# Reshaping a nanobody against a Planifilum DUF4878 protein

The surface this nanobody covers on its target, a DUF4878 domain-containing protein from Planifilum, has three parts: a helical face, neighbouring lysine-bearing strands, and a loop that mixes greasy side chains with positive charges.

Target sequence: MRNPWSAVWLILTAVFLWTGCKSNDLSDAEQAAVQFYKAVWVQGDLERAAAMLQDQKKAEDLRWRVEETRKIRPSNSAIFITESPQDPHIQPGLKTYLIYREADKKDYMVKVRNVGGKWRVISFKQSYSLKRGGYNSFETYERLSYEHPHTDWKKIENP

Starting nanobody: EVQLVESGGGLVQAGGSLRLSCAASGFTITNSLTYWYRQAPGKEREWVAAIDKDGDTLYADSVKGRFTISRDNSKNTVYLQMNSLKPEDTAVYYCNVQEILSDTGVNSYWGQGTQVTVSS

Co-folded model of the target and the binder:
């Protein structure tokens, strides 16, 4: 560490890391939503998904969803994520994320809450309405593209 | 007792048409979301088309404009009309019907598949 060559290495490494940073940086809340999406609707990993829940009573909803995912065996394809424009940030520790899977045009919602610095999943849904939403549904990608064309979606190629 | 049966597959020349049926018994498709998937040998299952309870439809880009999904509630059946068929449409086609019971209750049913072969 007292080698002048080592100091030059550290400076060059820092410069490359800064200039090579990808634009897909996710907040901790976004990462929690994406990891839950992946556990439930890509991997079919019940144990991992249940560990992310705030309320273990929601585990019943996980079981059949995980079983369906295991039957479909979807590839881990690109998704788009945005914070719901119709569920505004009244509480800074509460976020509602909308997730769109481009390959099969499926829509998901994951709501997360910060509890002691850790983001927990408190609600999750899959849309069964392709375009308009329905009773107790959330906004789909198709609907938002029409009604809110300026919605800022983040693309994640490999979630 | 609960069944989904796909039918209507077969061998057809490129440019031809087929109509697939997904007939349900033991439950009602009226309040459902139906997907068609297909799987060619050695490939992953891919989504083809969907129709929801309101009659809204979506299609994979590879079939848009050539395939039409529809539902006949009186016959408890979903259809996939496949026109302008190409050899790359060759696959086993599966229907998946998701019966929506409530916000927290969905039954998911799969058929056993029907083979579609498109010769050049």
């Amino acid at each position: 560490m007292r080698n002048p060559w080592s100091a030059v290495w550290l400076i060059l490494t820092a410069v490359f890391l800064w200039t090579g940073c990808k634009s897909n940086d996710l907040s901790d809340a976004e990462q929690a939503a994406v990891q839950f999406y992946k556990a439930v609707w890509v991997q079919g990993d019940l144990e991992r998904a249940a560990a992310m829940l705030q309320d273990q009573k929601k585990a019943e909803d996980l079981r059949w969803r995980v079983e369906e995912t295991r039957k479909i065996r979807p590839s881990n394809s690109a998704i788009f994520i945005t914070e719901s424009p119709q569920d505004p940030h009244i509480q800074p520790g509460l976020k509602t994320y909308l997730i769109y899977r481009e390959a099969d045009k499926k829509d998901y919602m994951v709501k997360v809450r910060n509890v002691g610095g850790k983001w927990r999943v408190i609600s999750f849904k899959q849309s069964y309405s392709l375009k308009r939403g329905g009773y107790n549904s959330f906004e789909t990608y198709e609907r938002l593209s029409y009604e809110h064309p300026h919605t800022d979606w983040k693309k994640i190629e490999n979630p | 007792e609960v069944q989904l049966v796909e039918s209507g597959g077969g061998l057809v020349q490129a440019g031809g048409s087929l109509r697939l049926s997904c007939a349900a018994s033991g439950f009602t498709i009226t309040n459902s979301l139906t997907y068609w998937y297909r799987q060619a040998p050695g490939k992953e299952r891919e989504w083809v088309a969907a129709i929801d309870k309101d009659g809204d439809t979506l299609y994979a880009d590879s079939v848009k404009g050539r395939f039409t999904i529809s539902r006949d509630n009186s016959k408890n059946t979903v259809y996939l009309q496949m026109n302008s068929l190409k050899p790359e449409d060759t696959a086993v086609y599966y229907c998946n019907v998701q019966e929506i019971l409530s916000d927290t209750g969905v039954n998911s049913y799969w058929g056993q598949g029907t083979q579609v072969t498109v010769s050049s």

On the target, W64 and E68 lie in the helical part, K105, K106 and Q126 on the strands, and Y128, L130, K131 and R132 along the loop. Numbering runs sequentially along each chain, without an antibody scheme.

Every structure here is computed, and every effect comes from comparing predicted interfaces rather than from measurement. Each mutant is judged against the parent sequence, meaning the leading design at that point. All replacements are in the nanobody.

## L33Y and D52E

L33 in CDR1 rests against the target's Y128 and L130, while D52 in CDR2 touches L130 and hydrogen-bonds to its backbone. On this prediction, L33Y with D52E would make binding much weaker. The mutant has no reliable placement on the target. Both side chains grow, so crowding around L130 is plausible, though either could be responsible.

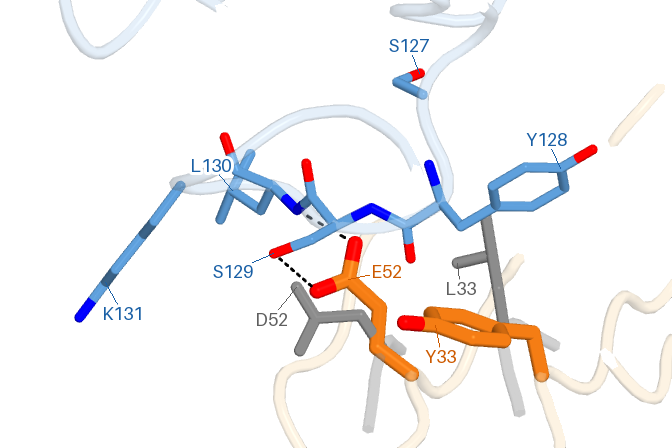
D52E and L33Y near the target's Y128 and L130, with old side chains in gray, new ones in orange and target residues in blue. The close-ups each come from a single predicted structure, whose polar contacts are dashed; the text goes by what most predictions agree on, which may be fewer bonds.

## D56T and L58Y

In CDR2, D56 lies against the target's K131 and forms a salt bridge with R132, and L58 contacts its K105, L130 and K131. Once D56T and L58Y are introduced, the predicted interaction weakens sharply. No dependable pose emerges, so the lost charge cannot be separated from the added bulk.

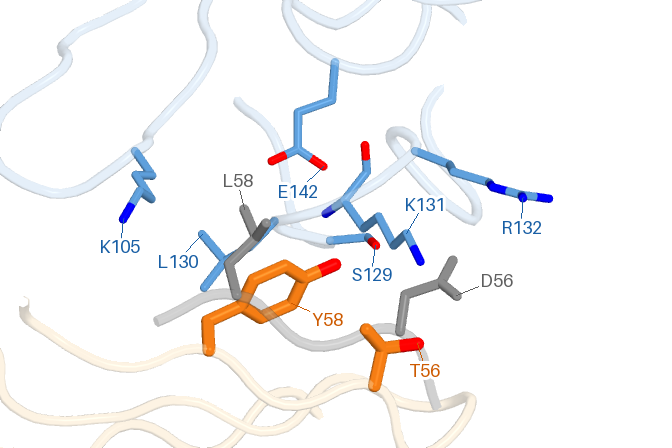
L58Y and D56T beside the target's K105, L130, K131 and R132.

## D56K and S108N

D56 pairs with the target's R132, and S108 in CDR3 hydrogen-bonds to its E68. As a result of D56K and S108N, predicted affinity falls steeply. The binder's position is again uncertain. Lysine may be repelled by the target's K131 and R132, but the asparagine could also contribute.

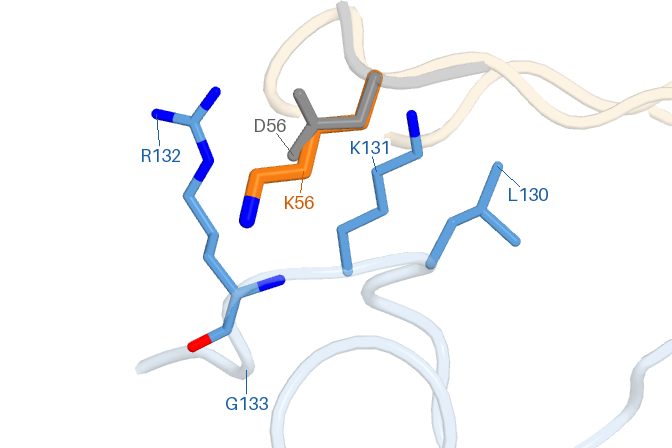
D56K, overlaid on the parent pose, near the target's K131 and R132.

## L33I

This replacement changes only the leucine that meets the target's Y128 and L130. As a variant of the parent sequence, L33I is predicted to be a stronger binder. Isoleucine touches the same residues, so the contacts alone don't explain the gain; its shape may simply fit the hydrophobic patch better. L33I is carried forward.

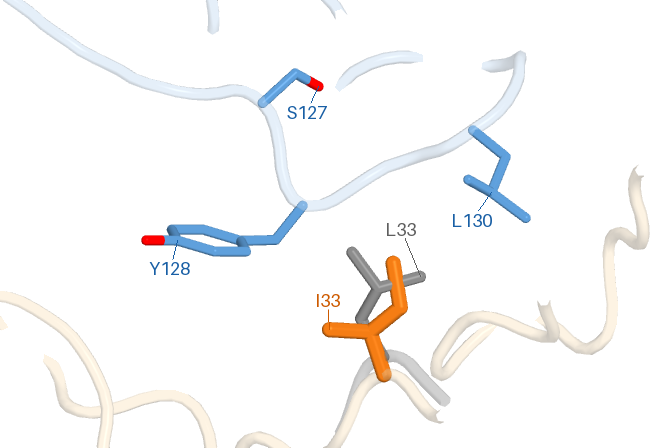
L33I with the target's S127, Y128 and L130.

## D56Y and L58E

D56 supplies the salt bridge to the target's R132, and L58 sits among its K105, L130 and K131. After D56Y and L58E, the binder is expected to hold on about as tightly as the parent sequence.

Y56 keeps only the K131 contact. E58 forms a salt bridge with K131 but approaches the target's similarly charged E142, and the binder's D61 loses its bridge to K105. Gains and losses may cancel, and the R132 bridge appears dispensable here. Neither replacement is kept.

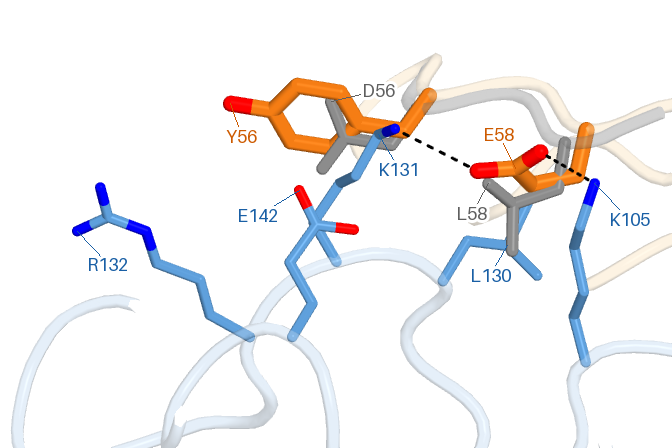
L58E and D56Y among the target's K105, K131, R132 and E142.

## S108H

The small S108 side chain touches and hydrogen-bonds to the target's E68. On this prediction, S108H would make binding far weaker. Histidine retains that bond and adds contact with the target's W64, so no lost contact accounts for the drop. The ring may be too large to sit comfortably against the helix.

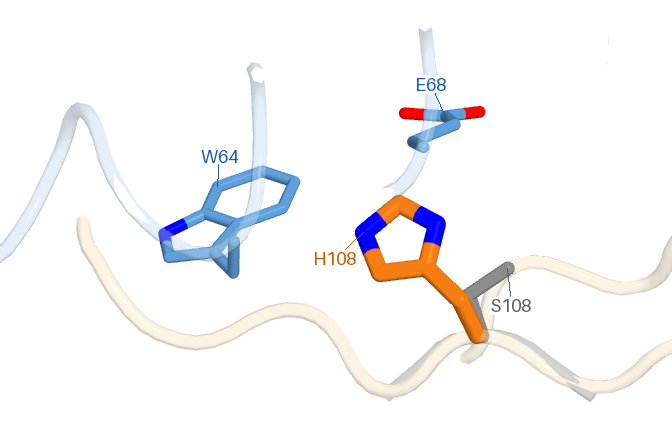
S108H beside the target's W64 and E68.

## Y35R and S108N

Y35 in CDR1 leans on the target's K106, while S108 bonds to its E68. Once Y35R and S108N are introduced, the modelled interaction weakens greatly. N108 still hydrogen-bonds to E68, but R35 puts a positive charge next to K106, and the binder shifts. Repulsion is a likely contributor, although neither replacement is tested alone.

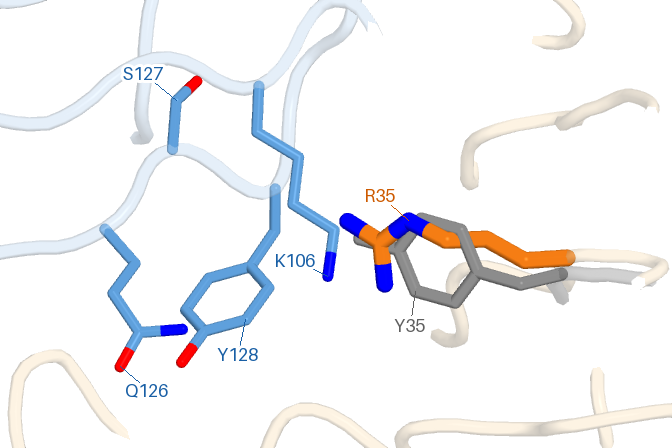
Y35R near the target's K106, Q126 and Y128.

## D52T and I100R

D52 bonds to the backbone of the target's L130, and I100 in CDR3 rests on its Y128. As a result of D52T and I100R, computed affinity drops heavily. The mutant finds no convincing pose. Threonine may fail to reproduce the backbone bond, or arginine may suit this hydrophobic contact poorly.

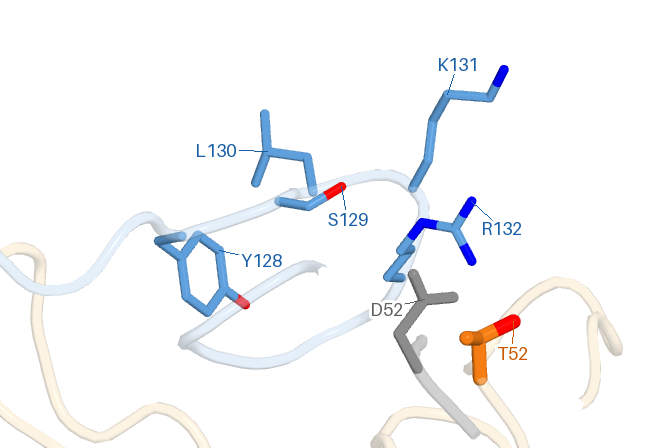
D52T by the target's loop from Y128 to R132.

## Y59L

Y59 in CDR2 hydrogen-bonds to the target's K105 through its own backbone. As a variant of the parent sequence, Y59L is predicted to be an about equally effective binder. Leucine makes the same bond, as one might expect when the side chain takes no part. The parent sequence keeps its tyrosine.

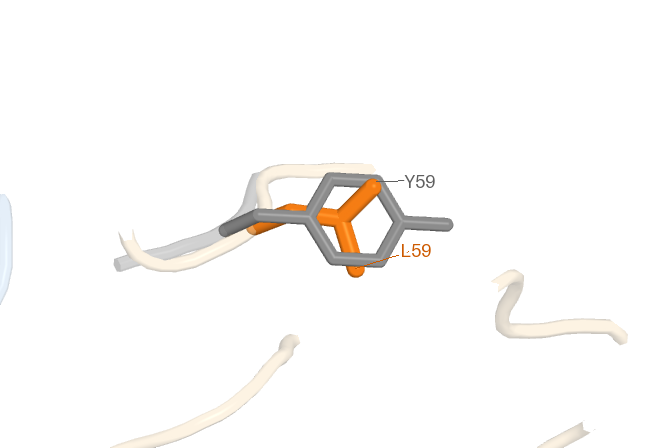
Y59L, with no target residue close enough to be drawn.

## D54E, L58Q and Y59E

In CDR2, D54 only grazes the target's S129 and R132, L58 contacts its K105, L130 and K131, and Y59 makes the backbone bond to K105. After D54E, L58Q and Y59E, the binder is modelled as holding on roughly as tightly as the parent sequence.

E54 stays peripheral and E59 preserves the backbone bond. Q58 gives up K131 but hydrogen-bonds to the target's E142 and L130 backbone, apparently an even trade. None is carried forward.

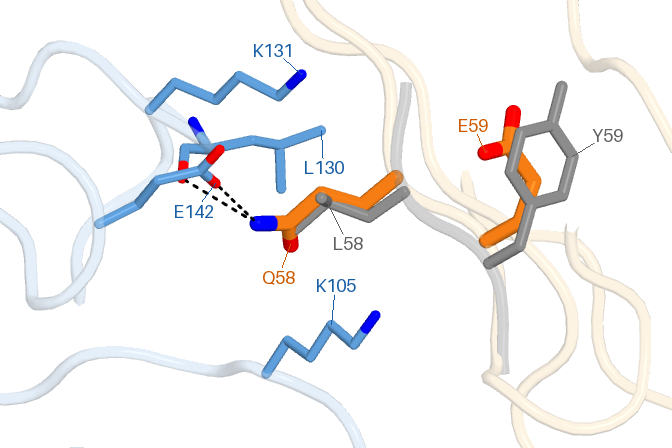
L58Q and Y59E with the target's K105, L130, K131 and E142.

## I100L

I100 presses against the ring of the target's Y128. On this prediction, I100L would make little difference to binding. Leucine meets the same ring, suggesting that either hydrophobic shape serves in this setting. Isoleucine stays.

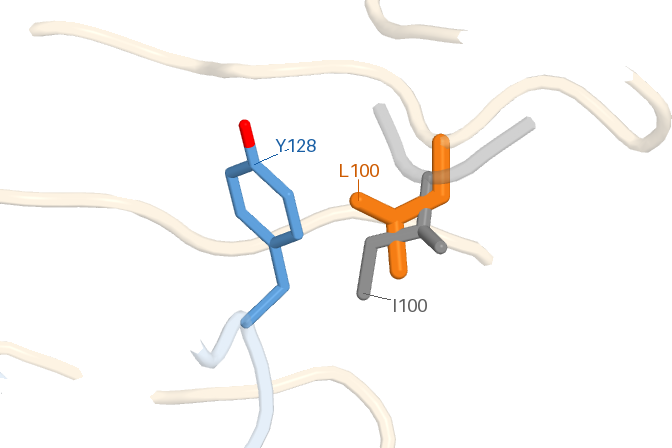
I100L next to the target's Y128.

## Y35F and V106E

The binder's Y35 touches the target's K106, and its CDR3 residue V106 contacts the target's W64 and Y128. Once Y35F and V106E are introduced, the predicted interaction becomes much weaker.

F35 still meets K106. E106 keeps the aromatic contacts, adding a salt bridge to the target's R65 and a hydrogen bond to Y128. Stripping water from a charge beside those rings may cost more than the bonds repay, or the missing tyrosine hydroxyl may matter.

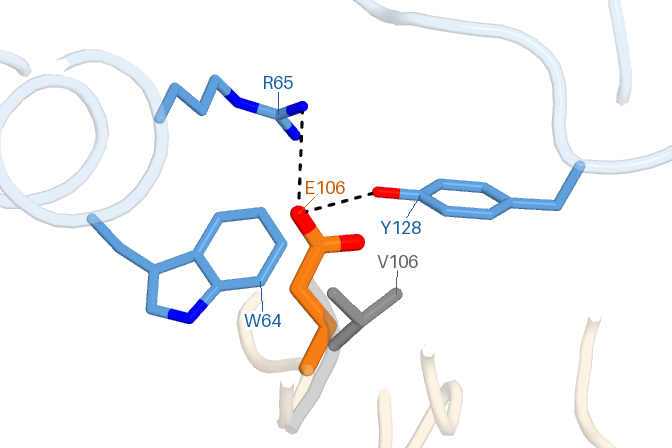
V106E among the target's W64, R65 and Y128.

## T30S, A50S and N107P

Neither T30 in CDR1 nor N107 in CDR3 makes lasting contact with the target, whereas A50 in CDR2 touches its L130. As a result of T30S, A50S and N107P, predicted affinity increases.

S30 remains uninvolved, S50 still meets L130, and P107 now lies against the target's W64. The binder's L58 also reaches E142, while S108 sits less snugly against E68. Proline may stiffen CDR3 and suit the tryptophan ring, but the credit belongs to the set. All three are carried forward.

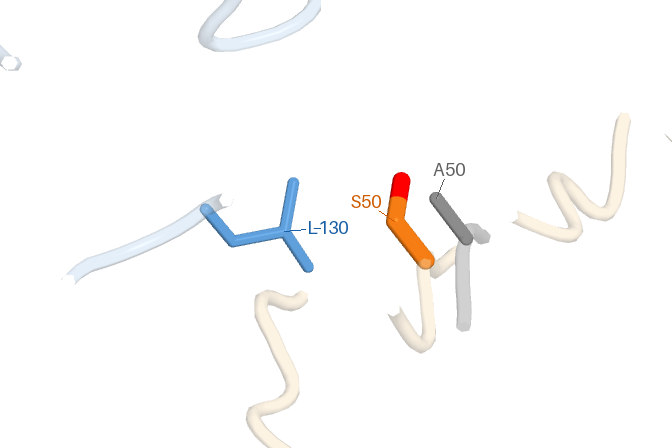
A50S beside the target's L130.

## L58V and G105L

L58 now contacts the target's K105, L130, K131 and E142, while the binder's G105 in CDR3 just brushes W64 and Y128. As a variant of the parent sequence, the L58V and G105L mutant is computed to be a stronger binder.

V58 retains K105 and L130, and the new L105 settles against the target's Q126 and Y128. Elsewhere, the binder's K53 meets Y128, its D103 hydrogen-bonds to Y128, and its framework E44 forms a salt bridge with R73. Meanwhile I33 leaves Y128, and Y59 and D61 lose their bonds to the target's K105. Filling space beside Y128 may drive this rearrangement, though valine could share the credit. Both replacements are kept.

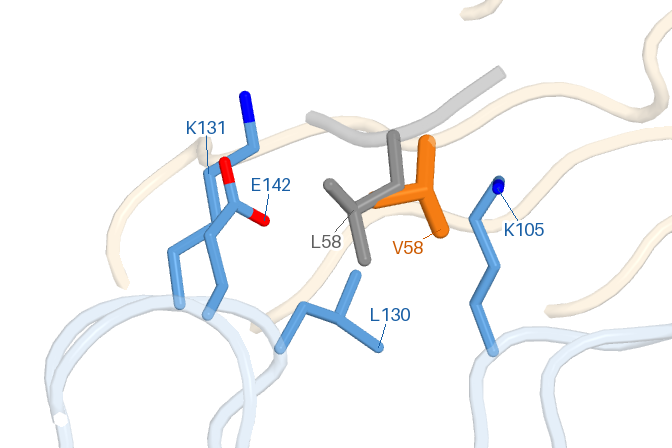
L58V near the target's K105, L130, K131 and E142.

## I33V, D103Y and L105I

The binder's I33 touches the target's L130, its D103 bonds to Y128 and contacts N136, and its L105 meets Q126 and Y128. After I33V, D103Y and L105I, the binder is expected to hold on far more loosely than the parent sequence.

V33 trades L130 for Y128, Y103 abandons its partners for the target's Y135, and I105 adds W64. Losing the Y128 hydrogen bond or the L130 contact could explain the decline.

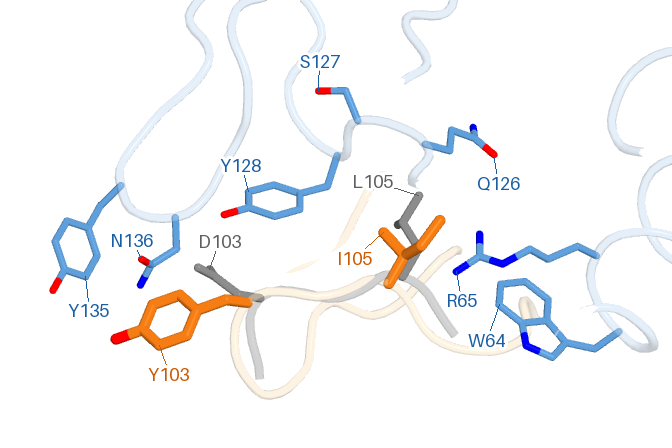
L105I and D103Y around the target's W64, Q126, Y128, Y135 and N136.

## I100L with the revised CDR3

I100 still rests on the target's Y128, now alongside the binder's D103 and L105. On this prediction, I100L would make binding weaker. Leucine keeps the ring contact, but D103 loses its hydrogen bond to Y128. A previously neutral replacement now has a cost, perhaps because the more crowded site demands a more exact shape.

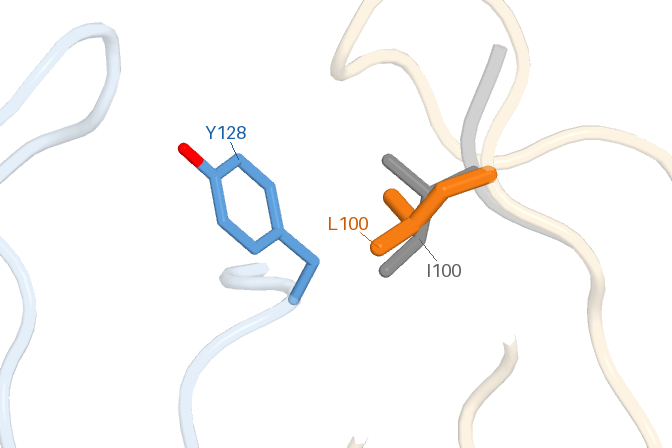
I100L against the target's Y128.

## L105Y

The binder's L105 fits against the target's Q126 and Y128. Once L105Y is introduced, the modelled interaction weakens. Tyrosine merely skims the target's W64. The binder's I33 and V106 regain aromatic contacts, but its E44 bridge to R73, K53 contact with Y128 and D103 bond to Y128 disappear. This largely undoes the earlier rearrangement, suggesting that the ring cannot occupy leucine's place.

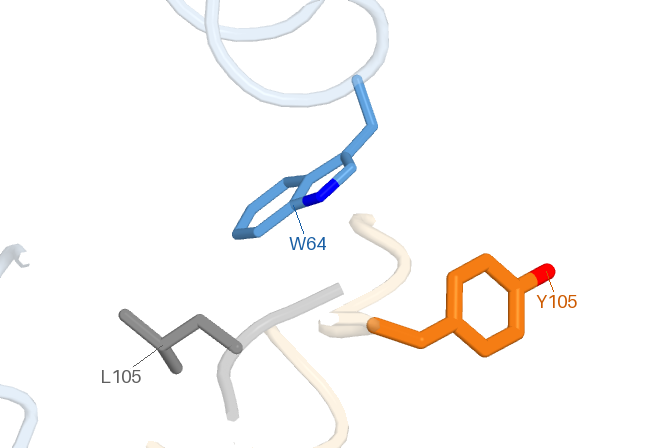
L105Y near the target's W64, with the old binder overlaid on the new pose.

## D52E, T57F and D103L

D52 bonds to the target's L130 backbone, the backbone of T57 in CDR2 bonds to its K131, and D103 engages its Y128 and N136. As a result of D52E, T57F and D103L, predicted affinity decreases drastically. No trustworthy pose remains. Leucine cannot make the side-chain bond to Y128, and the larger CDR2 residues may disturb the loop contacts, but their effects cannot be separated.

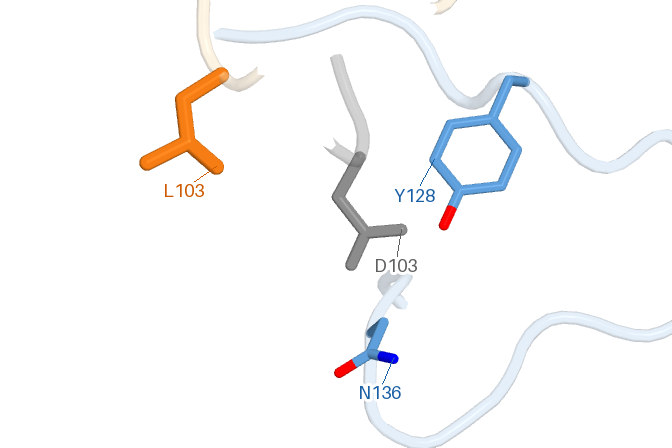
D103L, overlaid on the parent pose, beside the target's Y128 and N136.

## The resulting design

The best design overall carries T30S, L33I, A50S, L58V, G105L and N107P. It is predicted to bind far more strongly than the starting nanobody, with a confidently modelled interface.

Final nanobody: EVQLVESGGGLVQAGGSLRLSCAASGFTISNSITYWYRQAPGKEREWVASIDKDGDTVYADSVKGRFTISRDNSKNTVYLQMNSLKPEDTAVYYCNVQEILSDTLVPSYWGQGTQVTVSS

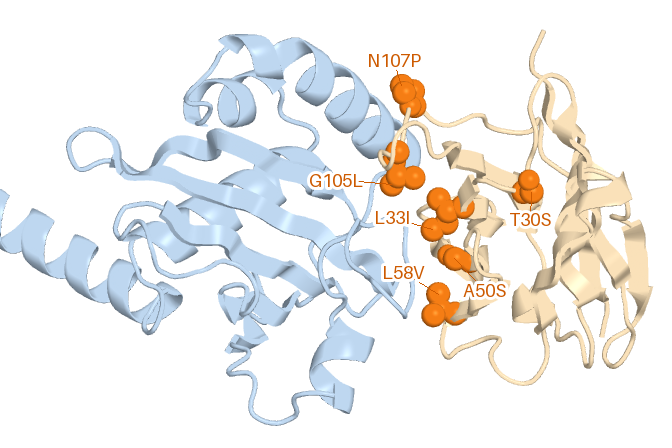
The whole final complex, with the target in pale blue, the binder in pale orange and side chains that differ from the start as orange spheres.

## What this target wants

The predictions favor a close, largely hydrophobic fit around the target's Y128 and L130. The binder's I100 and L105 cover Y128, helped by K53 and a hydrogen bond from D103. I33, S50 and V58 surround L130, while D52 bonds to its backbone. Every mutant altering D52 or D103 fares badly, though always with other replacements, so keeping both aspartates is the cautious choice.

On the helical face, the predictions favor a small polar residue at binder position 108 for the target's E68, and accommodate proline at 107 against W64. The binder's Y35 and framework Y37 engage the target's K106, its W47 meets D104 and K105, and its W110 rests on I72. Binder positions 54, 56, 58 and 59 accept some variation.

The predictions disfavor histidine at 108, tyrosine at 105 and, in the final setting, leucine at 100. Combined replacements also caution against positive charges facing the target's K106, K131 or R132, and against glutamate beside its W64 and Y128. Well-fitting side chains are favored over simply adding contacts.